# Substitutions at a minibinder's interface

Our target is a glutathione S-transferase C-terminal domain-containing protein from Gammaproteobacteria.

Target sequence: MAFSQTDPNNYLHSQSANALPEMLAMITQFDTEFKGLLERYRCAKRYHEPTLTTDRQACEQYISKLELRLIQHQYLISNHPSLADLALMPFIRQFARVERQWYLQAPYPKLRQWLNHYLQSKMFTKVMAQYPLWLETKQDYIFGHGQ

Starting binder: NSSSGGESAQEEADRRQAETRRELRAAAAKVKNPSLREVAQFIADNSDNPLALVLTLPFIKKELAQ

Predicted starting complex, target first:
Amino acid sequence: MAFSQTDPNNYLHSQSANALPEMLAMITQFDTEFKGLLERYRCAKRYHEPTLTTDRQACEQYISKLELRLIQHQYLISNHPSLADLALMPFIRQFARVERQWYLQAPYPKLRQWLNHYLQSKMFTKVMAQYPLWLETKQDYIFGHGQ
Amino acid sequence: NSSSGGESAQEEADRRQAETRRELRAAAAKVKNPSLREVAQFIADNSDNPLALVLTLPFIKKELAQ
Repeated sequence: MAFSQTDPNNYLHSQSANALPEMLAMITQFDTEFKGLLERYRCAKRYHEPTLTTDRQACEQYISKLELRLIQHQYLISNHPSLADLALMPFIRQFARVERQWYLQAPYPKLRQWLNHYLQSKMFTKVMAQYPLWLETKQDYIFGHGQ
Repeated sequence: NSSSGGESAQEEADRRQAETRRELRAAAAKVKNPSLREVAQFIADNSDNPLALVLTLPFIKKELAQ
């Protein structure tokens, strides 16, 4: 018999008392602040702007915090997966693709391992096989093609 | 049957994103765990990243299938 029906706090147990506010704060920071910085970084690369390195460094203020978390535990919030991982993975995937050669050599080895884990997962592979054109169109529209 | 008009790739992507958001919002409302429900609802309401929506939805649906 599974424990899920008799343990309504199993999620909170693995997430501790501060996990929910921490997840919401992290998701909010990335959906608002990091998203804008990433769009600027992608634009600087695409249009060959002289600000490319500075725009990347602004993203790295957030990226380095994720690396520090992943040194502490296997997933962004704890040693257990959470919705924060799913919500942030798309931003990190986009970041990793802007300057791929730099990213592969950047001082974020735990972040690379974490991202590779999700990109190689059956869940991600299934999603991309079913929806690749639609997802690619939205990425282009959100960032730079909606001119 | 009113039209043969084609939907552009952009219009289809917008429609599919809105459809996925609607599905995630509906699924999240059924989640019994309050912390998981709140995070799922936050993602459904606030994420403009279509990949976050399409990855979260099957996770929530699996939770509901308990």

Every structure and change in binding here comes from computation rather than measurement.

## Leucine 51 to tryptophan, threonine 56 to leucine

With these substitutions in the binder's third helix, predicted affinity falls. Binder Leu51 originally rests on target Pro90 and Leu135, while Thr56 grazes target Leu83 and Leu86. Tryptophan may be too bulky, but the design cannot be placed reliably. The starting binder remains the running best, the one we build on and compare against.

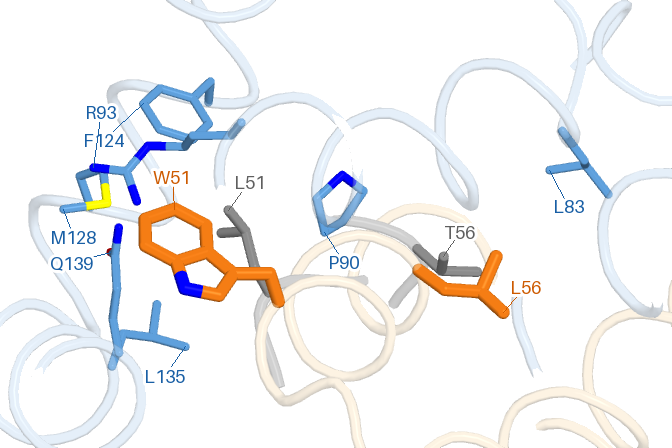
Leucine 51 to tryptophan and threonine 56 to leucine near target Leu83, Pro90 and Leu135, with old side chains gray, new ones orange and target residues blue. These views use one predicted model apiece and draw its polar contacts as dashes; the discussion ignores those that don't recur across predictions.

## Aspartate 14 to glutamate, alanine 40 to glycine

Predicted affinity falls again, and the binding arrangement is uncertain. In the binder's first helix, Asp14 forms a salt bridge with target Lys138. Glutamate keeps the charge but may overreach, while flexible glycine could loosen the second helix beside target Leu83.

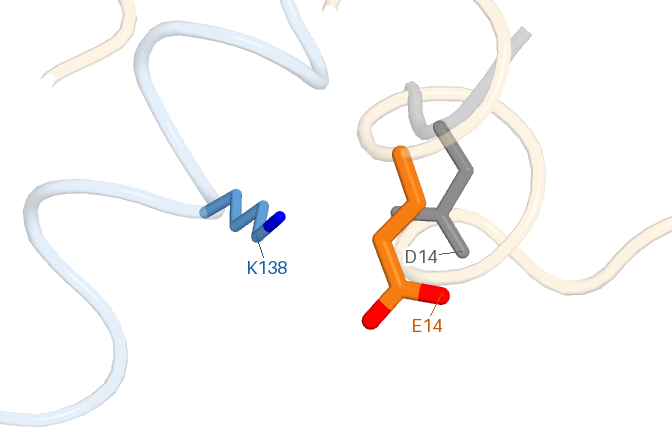
Aspartate 14 to glutamate beside target Lys138.

## Asparagine 33 to phenylalanine, proline 50 to glutamine

This pair also lowers predicted affinity. The binder's loop residue Asn33 has no steady partner, but Pro50, in the third helix, nestles against target Trp134, Leu135 and Lys138. Losing that rigid ring may be costly, though we have no dependable structure to check.

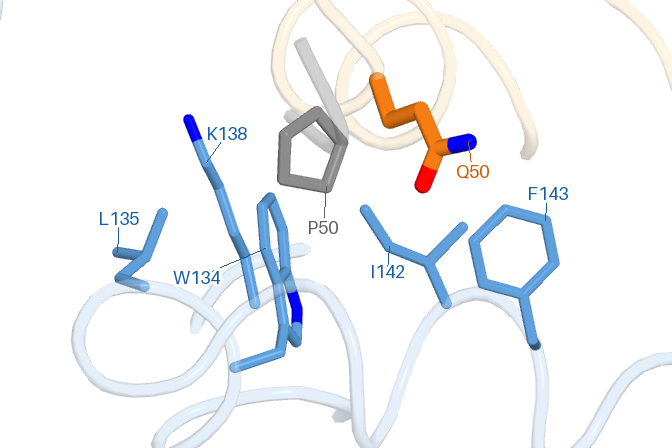
Proline 50 to glutamine near target Trp134, Leu135 and Lys138.

## Leucine 36 to alanine, phenylalanine 42 to tyrosine

Here predicted affinity rises, and both second-helix substitutions enter the running best. Binder position 36 trades target Leu83 for Leu12. Tyr42 keeps the ring's packing against target Leu24, Ile27 and Thr28 and adds a hydrogen bond to Thr28. A hydroxyl plausibly suits this partly polar patch, though either substitution could be responsible.

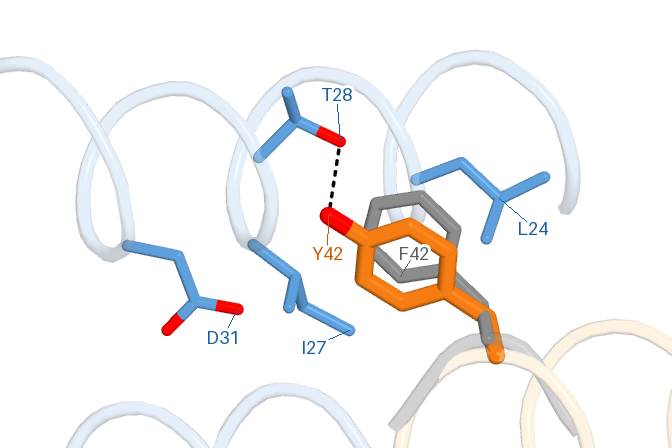
Phenylalanine 42 to tyrosine among target Leu24, Ile27, Thr28 and Asp31.

## Aspartate 14 to glutamine, lysine 32 to asparagine

Predicted affinity falls below the new running best. The binder's neutral Gln14 gives up the salt bridge to target Lys138, and loop position 32 loses a faint contact with target Met1. The missing charge pair seems the likelier cause.

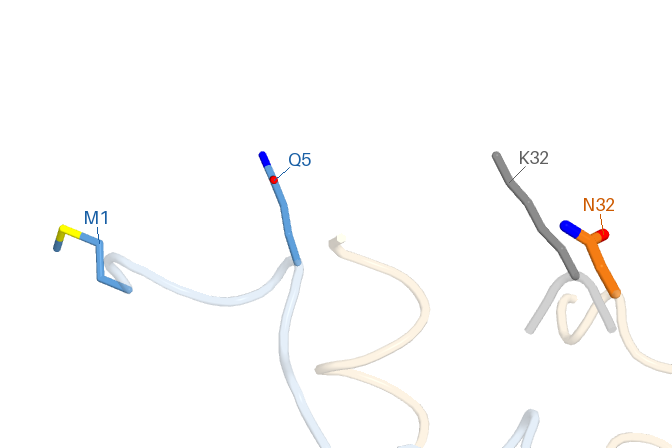
Lysine 32 to asparagine near target Met1 and Gln5.

## Glutamine 10 to glutamate, phenylalanine 59 to glutamate

We get a large rise in predicted affinity and carry both forward. In the binder's first helix, Glu10 brushes target Thr137 and Tyr141, where glutamine had no steady contact. In the third, Glu59 retains phenylalanine's contacts with target Tyr11 and Leu86 but drops Leu83 and Met123. Binder Glu63 also gains target Leu12, yet these contacts hardly explain so large a gain.

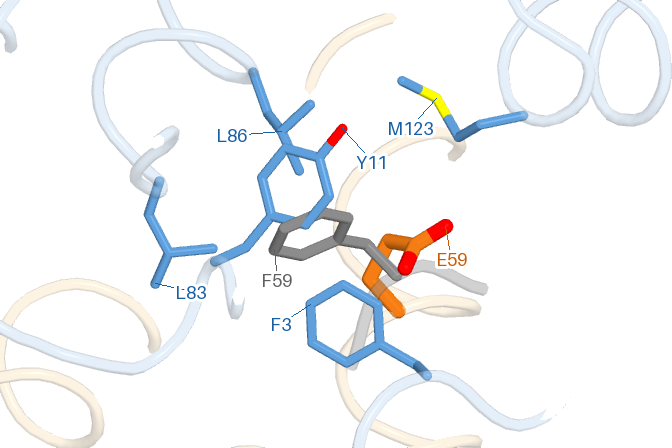
Phenylalanine 59 to glutamate near target Tyr11, Leu83, Leu86 and Met123.

## Aspartate 14 to threonine, lysine 62 to glycine

Predicted affinity falls sharply, leaving no trustworthy structure. Threonine cannot replace binder Asp14's salt bridge to target Lys138. Binder Lys62 has no lasting target contact, but glycine there could destabilize the third helix.

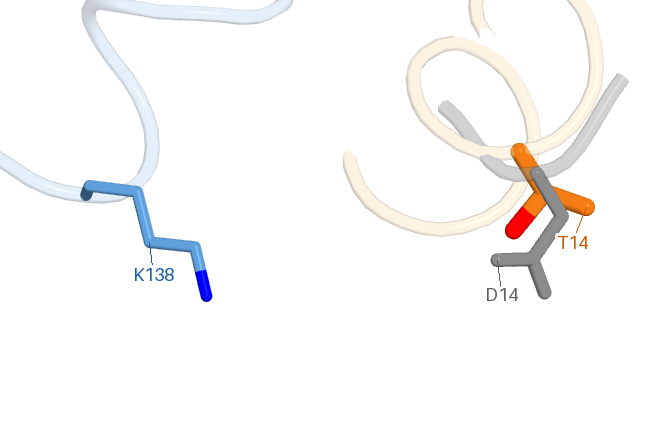
Aspartate 14 to threonine beside target Lys138.

## Serine 47 to alanine, glutamate 63 to isoleucine

Another steep fall in predicted affinity follows. The binder's loop residue Ser47 skims target Asp31, and third-helix Glu63 lies against target Leu12. Both substitutions remove polar groups, but with the design's placement unresolved, the cause stays open.

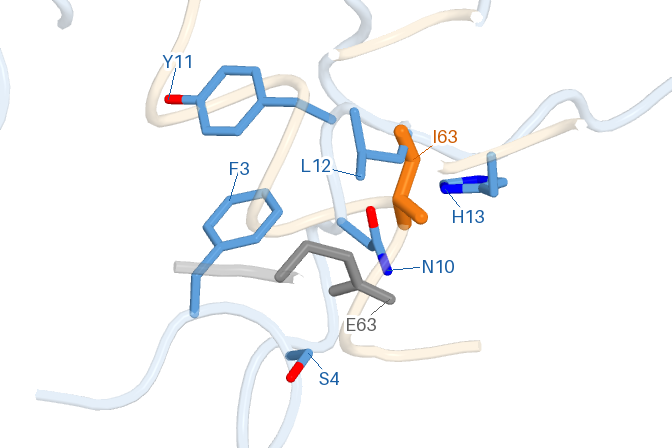
Glutamate 63 to isoleucine, overlaid on the earlier pose near target Tyr11 and Leu12.

## Valine 39 to phenylalanine, aspartate 48 to leucine

Together these send predicted affinity far down. Binder Val39, in the second helix, fits among target Met23, Leu24 and Leu83, where phenylalanine may be crowded. Leucine in the loop cannot keep Asp48's salt bridge to target Lys35. Either could explain why no convincing complex emerges.

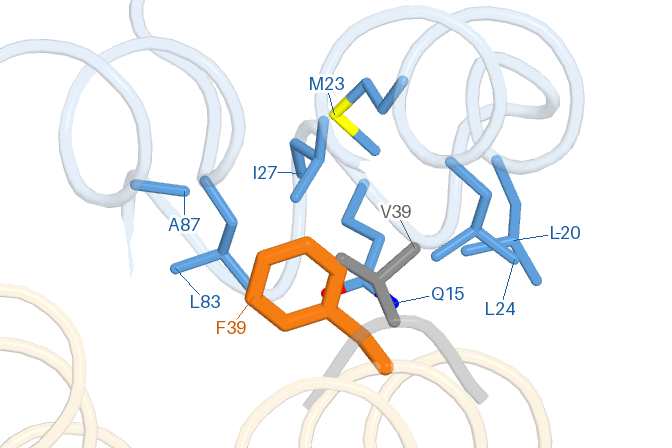
Valine 39 to phenylalanine among target Met23, Leu24 and Leu83.

## Asparagine 49 to serine, threonine 56 to valine

Predicted affinity rises, making this the running best. In the binder's loop, Asn49 leaned on target Pro90, whereas serine only grazes Pro90 and Gln139. Val56 replaces a hydroxyl with a methyl and extends its packing from target Leu83 to Leu86 as well, which seems apt for a hydrophobic surface. Nearby, binder Leu55 trades target Met89 for Leu86, and binder Ile60 gains Leu83. We cannot separate the two substitutions' contributions.

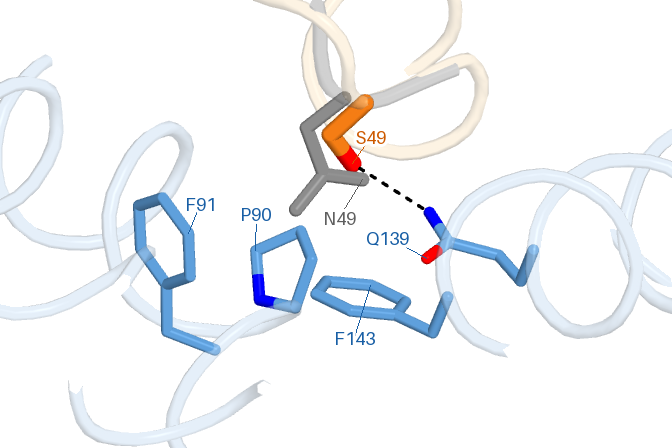
Asparagine 49 to serine near target Pro90 and Gln139.

## Alanine 36 to glutamine, glutamate 59 to arginine

The result is a large fall in predicted affinity. Binder Ala36 sits against target Leu12 and Leu20, and Glu59 against target Tyr11 and Leu86. Added bulk at 36 or reversed charge at 59 may interfere, although the new contacts cannot be trusted.

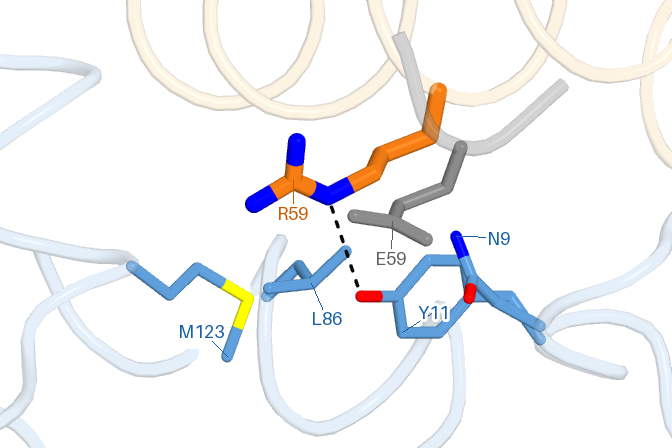
Glutamate 59 to arginine near target Tyr11 and Leu86.

## Glutamate 10 to valine, serine 35 to proline

Predicted affinity holds about level, so the running best stays. Binder Glu10 now rests on target Tyr141, which valine only brushes. Pro35 keeps serine's contact with target Leu20, perhaps because proline is often tolerated near the start of a helix, here the second.

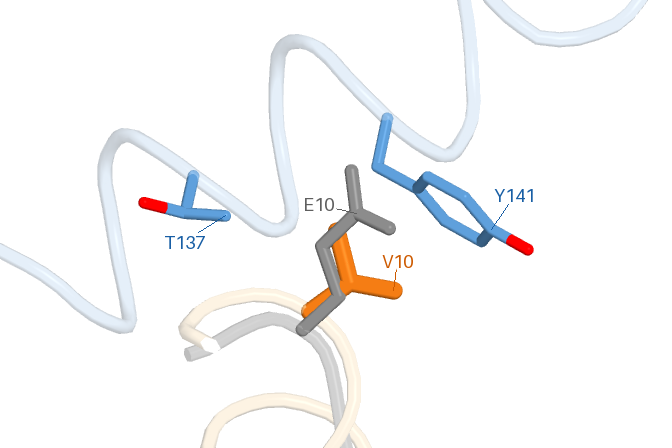
Glutamate 10 to valine beside target Thr137 and Tyr141.

## Aspartate 14 to asparagine, serine 49 to isoleucine

This design's predicted affinity falls steeply, and its position on the target is unclear. Asparagine resembles binder Asp14 in shape but lacks the charge that pairs with target Lys138. Isoleucine might also crowd the loop where serine lightly meets target Pro90 and Gln139.

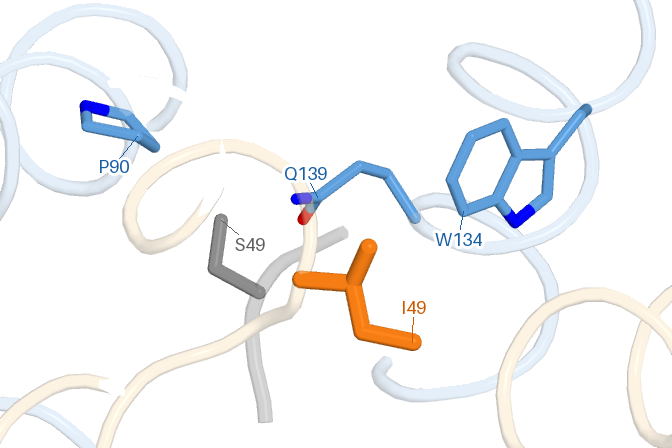
Serine 49 to isoleucine, overlaid on the earlier pose near target Pro90 and Gln139.

## Glutamate 10 to arginine, isoleucine 43 to valine

Predicted affinity falls. Binder Arg10 loses target Tyr141, and in the second helix the shorter Val43 keeps target Ile27 but no longer reaches Leu83. Binder Ala13 also loses its backbone hydrogen bond to target Trp134, suggesting a looser fit along both helices.

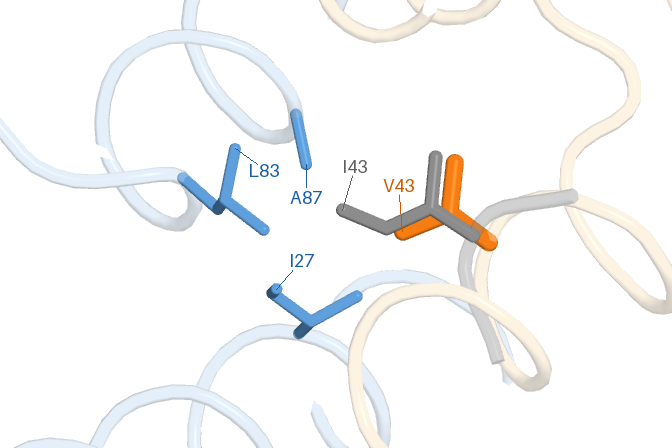
Isoleucine 43 to valine among target Ile27, Leu83 and Ala87.

## Arginine 16 to tryptophan, glutamate 59 to aspartate

We see a sharp fall in predicted affinity, with no reliable placement. Binder Arg16, in the first helix, lies along target Tyr131 and Trp134, where a rigid ring may fit poorly. Aspartate preserves Glu59's charge but may be too short to reach target Tyr11 and Leu86.

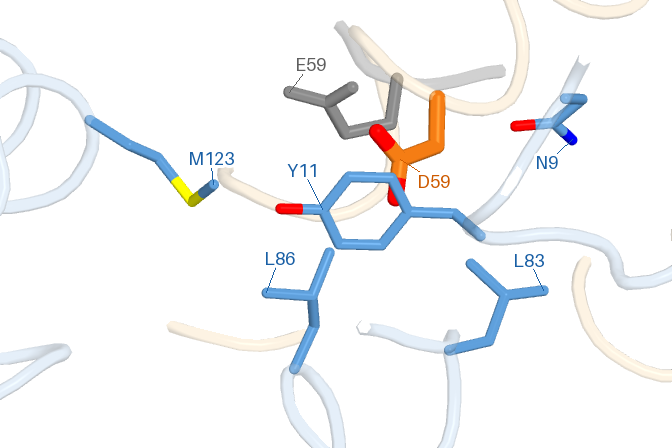
Glutamate 59 to aspartate, overlaid on the earlier pose near target Tyr11 and Leu86.

## Serine 35 to methionine, alanine 40 to leucine

With these larger side chains, predicted affinity falls. Binder Met35 adds target Pro21 to Leu20, and Leu40 presses on target Leu83, which alanine scarcely reached. But binder Val39, Ile43 and Leu55 lose target Met23, Leu83 and Leu86, respectively. The new bulk appears to displace existing packing.

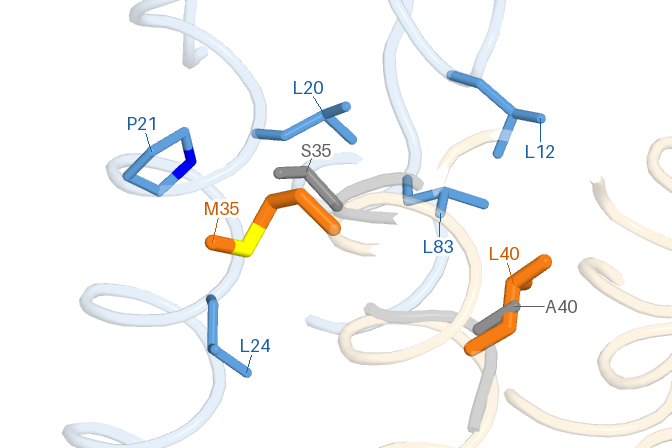
Serine 35 to methionine and alanine 40 to leucine near target Leu20, Pro21 and Leu83.

## Arginine 16 to leucine, alanine 36 to arginine

Predicted affinity falls a long way, and the binder shifts. Its Leu16 keeps target Trp134 but loses Tyr131, while Arg36 gives up target Leu12 and Leu20 for a glancing contact with Thr6. Binder Tyr42 also loses its hydrogen bond, which in the running best goes to target Asp31. Arginine may not fit where alanine did.

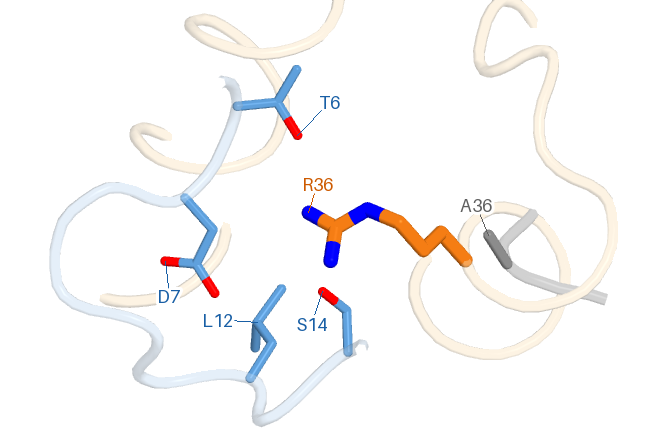
Alanine 36 to arginine near target Thr6 and Leu12, with the old binder overlaid on the new pose.

## What this target wants

Our best design overall has far higher predicted affinity than the start. It carries glutamine 10 to glutamate, leucine 36 to alanine, phenylalanine 42 to tyrosine, asparagine 49 to serine, threonine 56 to valine and phenylalanine 59 to glutamate.

Final binder: NSSSGGESAEEEADRRQAETRRELRAAAAKVKNPSAREVAQYIADNSDSPLALVLVLPEIKKELAQ

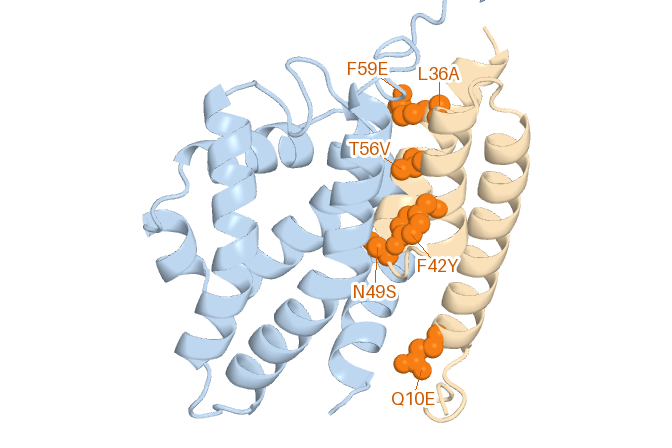
The final complex, with the target pale blue, the binder pale orange and side chains that differ from the start as orange spheres.

Because the substitutions come in pairs, our lessons about single positions are inferences. The predictions favor a closely fitted hydrophobic center. Binder Val39 and Ile43 cover the target patch around Met23, Ile27 and Leu83. Binder Pro50, Leu51 and Val54 gather around target Leu135, while Leu55, Val56 and Ile60 cover target Leu83 and Leu86.

Around that center, they favor aspartates at binder positions 14 and 48, paired with target Lys138 and Lys35, and tyrosine at 42 for both packing and hydrogen bonding. Arginine suits binder position 16, along target Tyr131 and Trp134, and glutamate suits 59, beside target Tyr11. Binder positions 36, 40 and 49 seem best kept small, with alanine, alanine and serine.

What should we avoid? Every design that replaces binder Asp14 loses predicted affinity, even when the charge is kept. The predictions also argue against glycine within the helices, and against extra bulk where the binder already fits closely.